# Side-chain edits to a minibinder against a PilZ domain

An exposed protein surface that mixes hydrophobic, polar and charged groups poses a problem of balance: a binder must cover nonpolar area while making up for the water it strips from polar atoms. Here that surface spans strands, loops and helices of a bacterial PilZ domain-containing protein, and the binder has 68 residues.

Target sequence: MSTHVKPQTARPGVLSLNVSSRSALYAAYMPFLSHAGLFVPTSKHYTLGDEVFMLVQLMDDPTRHPVAGRVAWITPPGAQGGKTQGVGVQFADDDAGKVLRGRIEQILGSHLGSSRPRHTV

Starting binder: SRRRERAFIRRFRRNLRFLRAIRRAGDFEPEFGAGKAVNGDSYIPESFEETLRIFRESSLRLYRRLFQ

All structures and binding effects described here are computed, not measured. Each design is made from, and compared with, the current lead, initially the starting binder. Edits always refer to the binder.

## 1. Positions 18 and 43

p.Phe18Tyr + p.Tyr43Ser is predicted to be unfavorable for binding. In the current lead, first-helix Phe18 rests against target Pro12, Glu51, Val52 and Phe53, while strand residue Tyr43 packs and hydrogen-bonds with target Arg64. The variant has no reliable pose. Burying a hydroxyl at 18 or losing the ring at 43 could each be responsible.

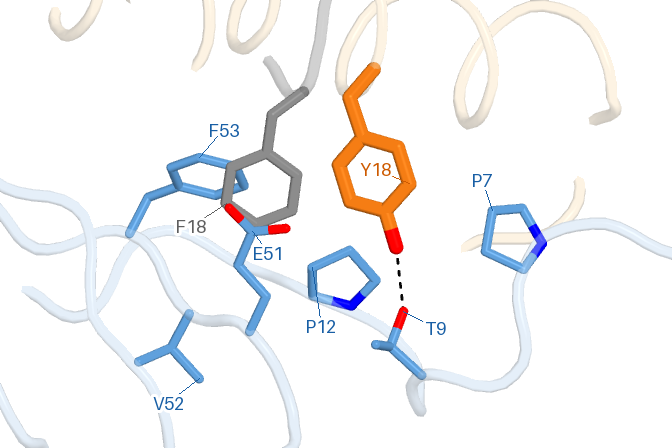
p.Phe18Tyr, with the old side chain gray, the new one orange and target residues blue, including Pro12, Glu51, Val52 and Phe53. In every panel, a dashed line is a polar contact in that particular model; the text goes by what most predictions agree on, which may be fewer bonds.

## 2. Position 65

I'd call p.Arg65Phe a heavy loser for predicted binding. Arg65, in the binder's second helix, only grazes target Val99, and the variant cannot be placed with confidence. So slight a contact does not explain the loss.

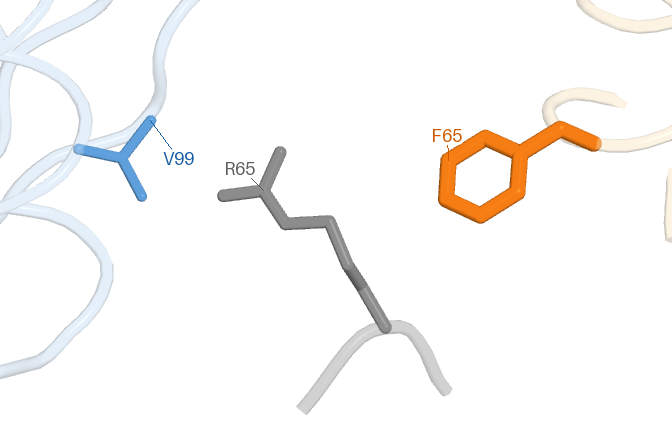
p.Arg65Phe overlaid on the earlier pose, beside target Val99.

## 3. Positions 21 and 55

Should p.Ala21Met + p.Phe55Ile be adopted, the target is expected to be held far more weakly. First-helix Ala21 has no persistent contact, whereas second-helix Phe55 lies against target Phe53 and Pro66. No dependable complex emerges. Lost aromatic packing is plausible, but the edits are not separated.

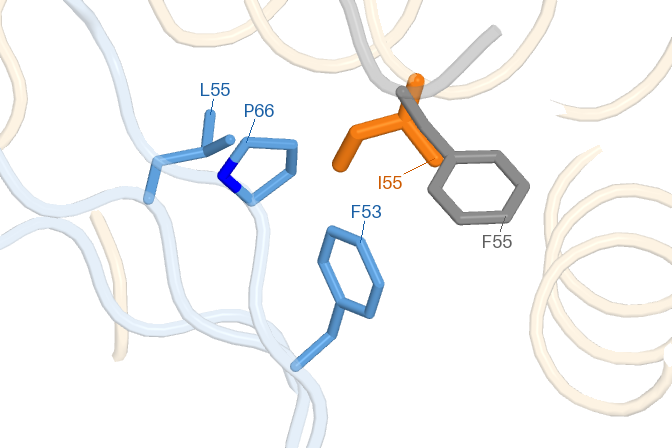
p.Phe55Ile overlaid on the earlier pose, with target Phe53, Leu55 and Pro66.

## 4. Position 32

p.Phe32Asn is roughly neutral for computed binding. Phe32, in a binder loop, brushes target Ser16 and Asn18, while asparagine finds no lasting partner. The ring appears dispensable, and the current lead stays.

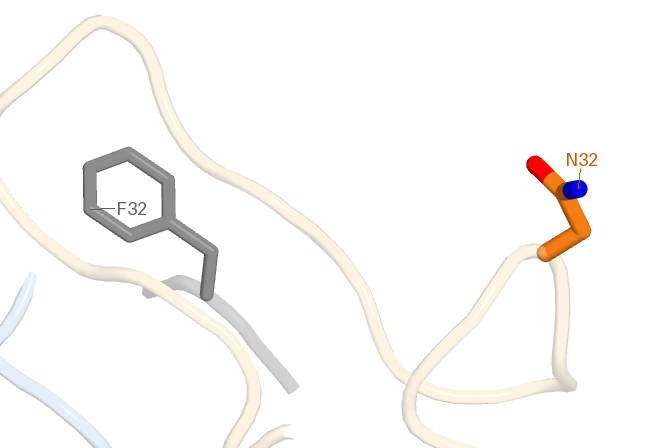
p.Phe32Asn, with the old binder overlaid on the new pose and no target residue near enough to draw.

## 5. Position 37

I'd rate p.Ala37Ile a major loser for modelled binding. Binder loop residue Ala37 hydrogen-bonds through its backbone to target Ser20, and with isoleucine the pose becomes uncertain. A bulky, β-branched side chain may crowd the site or distort the loop.

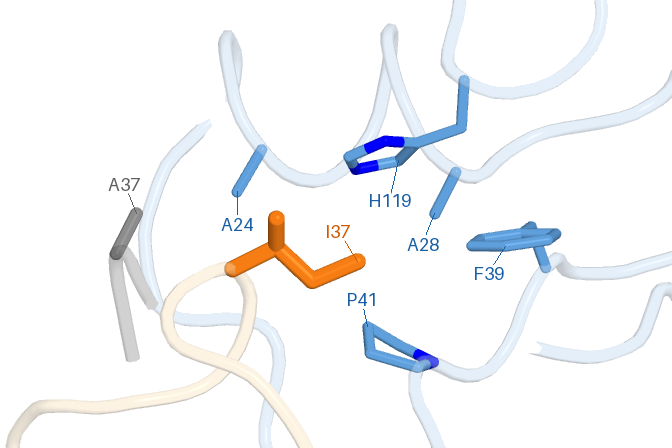
p.Ala37Ile among target Ala24, Ala28, Phe39, Pro41 and His119.

## 6. Position 55

With p.Phe55Met, the predicted hold on the target is far weaker. No trustworthy pose remains once the ring against target Phe53 and Pro66 is gone. Methionine is hydrophobic too, so aromatic shape probably matters, consistent with the isoleucine in design 3.

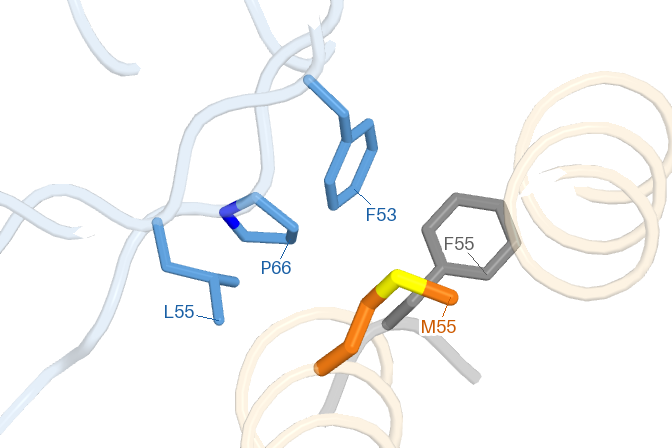
p.Phe55Met beside target Phe53, Leu55 and Pro66.

## 7. Positions 33 and 54

p.Gly33Ser + p.Ile54Thr is computed to be strongly unfavorable for binding. Binder loop residue Gly33 shares a backbone hydrogen bond with target Ser16, and second-helix Ile54 contacts target Leu55 and Arg64. The variant's placement is unresolved. Serine could restrict the loop, or threonine could weaken nonpolar packing.

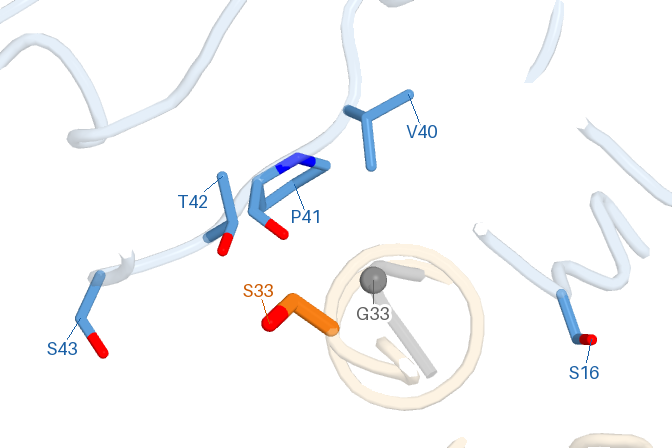
p.Gly33Ser near target Ser16, Val40, Pro41 and Thr42.

## 8. Position 43

I'd call p.Tyr43Trp a loser for predicted binding. Tryptophan remains aromatic, but no convincing pose shows it reproducing tyrosine's packing and hydrogen bond with target Arg64. Together with the serine in design 1, this suggests that tyrosine's size or hydroxyl placement suits the site.

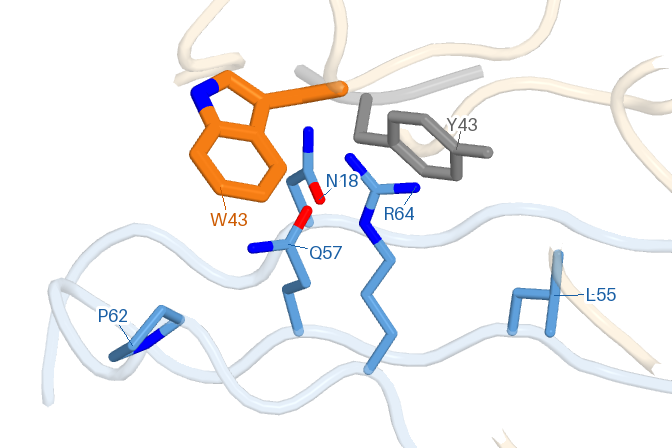
p.Tyr43Trp with target Asn18, Leu55, Gln57 and Arg64.

## 9. Position 22

Should p.Ile22Phe be adopted, the modelled hold on the target weakens greatly. First-helix Ile22 fits against target Pro12, Gly13 and Val14. Phenylalanine yields no reliable complex, perhaps because its rigid ring needs more room. The starting binder remains the current lead.

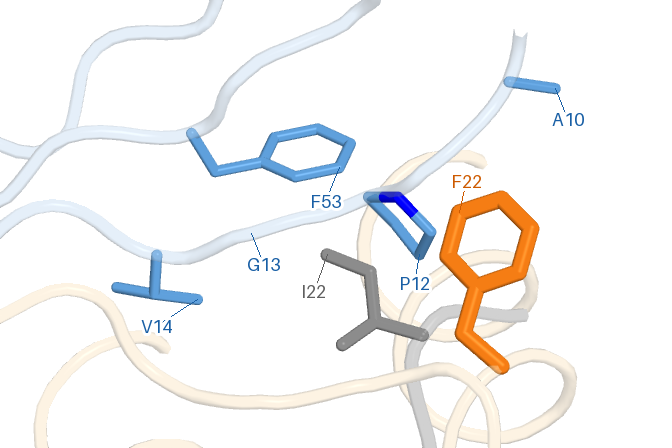
p.Ile22Phe beside target Pro12, Gly13, Val14 and Phe53.

## 10. Positions 27 and 32

p.Asp27Ala + p.Phe32Ser is predicted to be favorable for binding. In the binder's loop, Asp27 has no stable contact, while alanine just reaches target Pro12. Serine gives up the faint contacts with target Ser16 and Asn18, and binder Phe18 loses target Pro12 and Phe53. These changes do not explain the gain, and neither edit can take sole credit. Both enter the current lead.

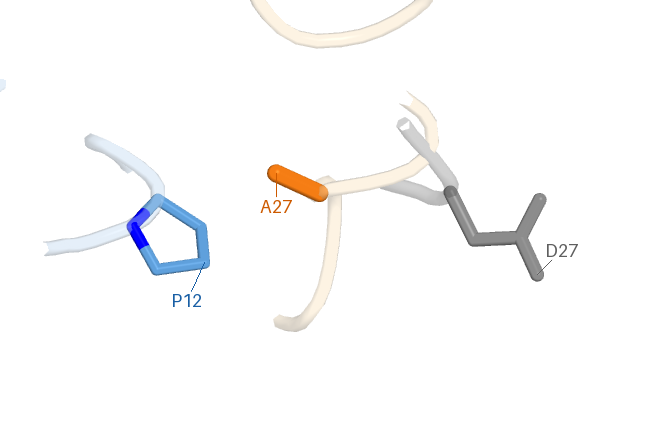
p.Asp27Ala near target Pro12.

## 11. Position 41

I'd call p.Asp41Ile a big winner for computed binding. On the binder's strand, Asp41 touches target Val19 and Ser20 and hydrogen-bonds to the latter. Isoleucine instead nestles against target Leu17, Val19 and Pro41. Nearby, binder Gly40 gains a backbone hydrogen bond with target Ser20, and binder Asn39 now hydrogen-bonds to target Thr84 and contacts target His119.

The likely benefit is covering a hydrophobic patch without having to dehydrate a carboxylate. This design becomes the current lead.

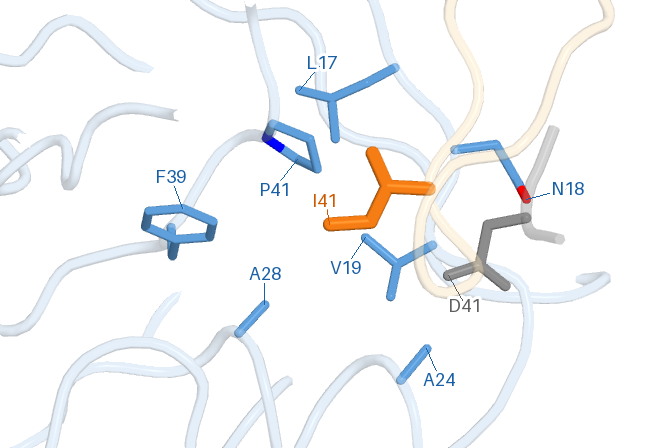
p.Asp41Ile among target Leu17, Val19, Phe39 and Pro41.

## 12. Positions 40 and 66

Should p.Gly40His + p.Leu66Asn be adopted, the target is predicted to be held much more weakly. Loop residue His40 retains glycine's backbone bonds to target Ser20 and adds contact with target Ser21. In the second helix, Asn66 trades leucine's packing against target Asp95 for a hydrogen bond.

Elsewhere, binder Asn39 loses its bond to target Thr84, and binder Phe55 loses target Pro66, although binder Glu31 gains packing with target Thr42. Loop strain or a less stable helix could be the cause. Neither edit is kept.

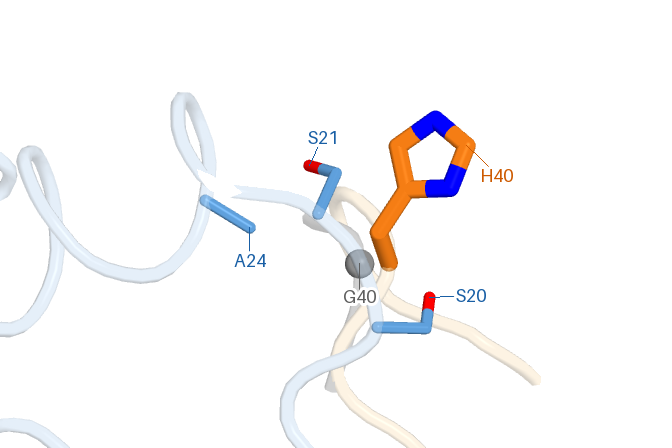
p.Gly40His beside target Ser20, Ser21 and Ala24.

## 13. Position 28

p.Phe28Val is about neutral for modelled binding. Binder loop residue Phe28 leans on target Val14, while the shorter valine makes no consistent contact. That packing seems to contribute little, and the current lead stands.

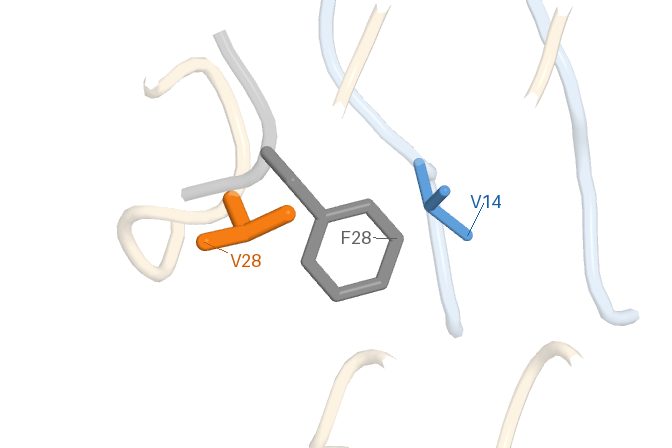
p.Phe28Val near target Val14.

## 14. Position 41

I'd call p.Ile41Met essentially neutral for predicted binding. Methionine preserves contact with target Leu17, Val19 and Pro41 and also reaches target Leu38 and Val40. Hydrophobic character appears to matter more than exact shape here, and the cost of ordering a flexible chain may offset the extra packing. Isoleucine stays.

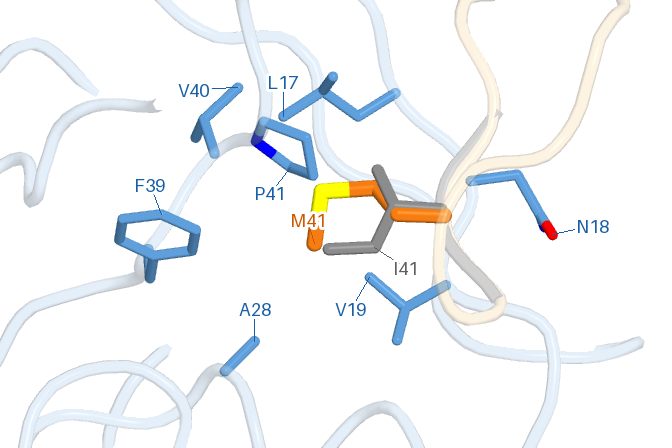
p.Ile41Met among target Leu17, Val19, Val40 and Pro41.

## 15. Position 31

With p.Glu31Lys, the target is expected to be held about equally tightly. Binder loop residue Glu31 forms a salt bridge with target Lys44, whereas lysine has no regular partner. Binder Phe18 and Ile22 gain contact with target Pro12. Those contacts may compensate, or the bridge may be worth little in water. Glutamate is retained.

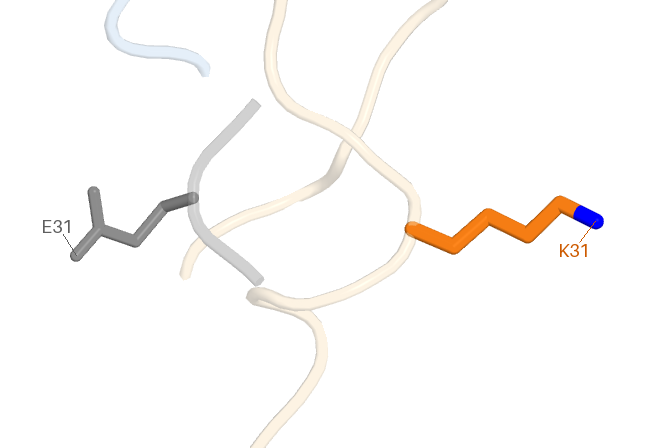
p.Glu31Lys, with the old binder overlaid on the new pose and no target residue within drawing distance.

## 16. Position 46

p.Glu46Tyr is favorable for computed binding. Binder loop residue Glu46 forms a salt bridge with target Arg64. Tyrosine keeps a hydrogen bond to that arginine and adds packing against target Ser16 and Leu55, probably satisfying the polar partner while covering more surface.

Other contacts shift, including binder Leu19 gaining target Val14 and binder Phe8 losing target Asp95, so the effect may not be wholly local. The edit joins the current lead.

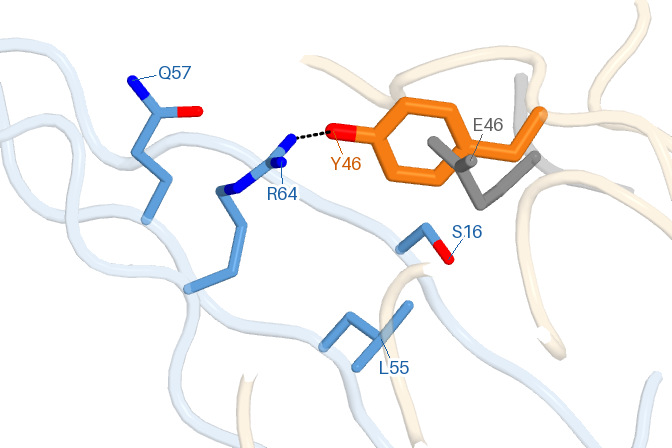
p.Glu46Tyr with target Ser16, Leu55, Gln57 and Arg64.

## 17. Positions 7 and 42

I'd call p.Ala7Arg + p.Ser42Val roughly neutral for predicted binding. First-helix Ala7 has no sustained contact, while arginine hydrogen-bonds to the backbone of target Asp93. Strand position 42 pairs with target Asn18 through the backbone with either side chain, which may explain the tolerance. Offsetting effects remain possible, and neither edit is carried forward.

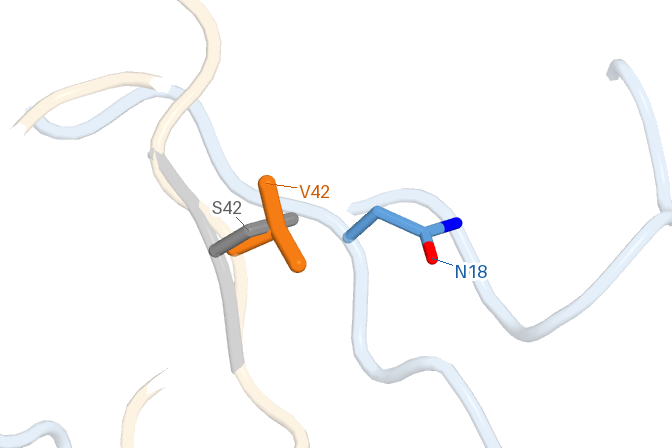
p.Ser42Val beside target Asn18.

## The resulting binder

Design 16 is the overall best, carrying p.Asp27Ala + p.Phe32Ser + p.Asp41Ile + p.Glu46Tyr. Its interface is confidently modelled, and its predicted binding is far better than the starting binder's.

Final sequence: SRRRERAFIRRFRRNLRFLRAIRRAGAFEPESGAGKAVNGISYIPYSFEETLRIFRESSLRLYRRLFQ

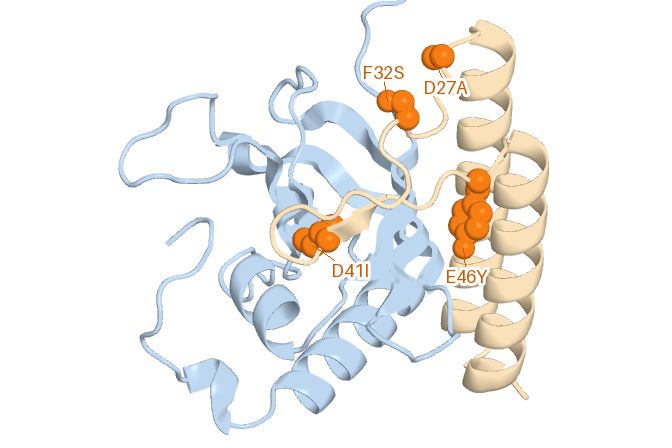
The final complex, with the target pale blue, the binder pale orange and side chains that differ from the start as orange spheres.

## What this target wants

The predictions favor backbone pairing reinforced by nonpolar packing. Binder positions 40, 42 and 44 pair with target Ser20, Asn18 and Ser16. Position 41 does best with a hydrophobic side chain, isoleucine or methionine, against target Leu17, Val19 and Pro41. Tyrosine is favored at binder position 43 and also at 46, where it both packs and hydrogen-bonds.

On the binder's helices, the predictions favor keeping Phe55 against target Phe53, along with Ile22 and, for unclear reasons, Arg65. Support for binder Phe18, Gly33, Gly40, Ile54 and Leu66 is less certain, since each is changed only alongside another edit. Binder positions 28, 31 and 32 tolerate the replacements tried.

The computed results argue against aspartate at binder position 41, nonaromatic replacements at 55, and added bulk at 22, 37 or 43. An extra contact or hydrogen bond does not by itself ensure tighter predicted binding.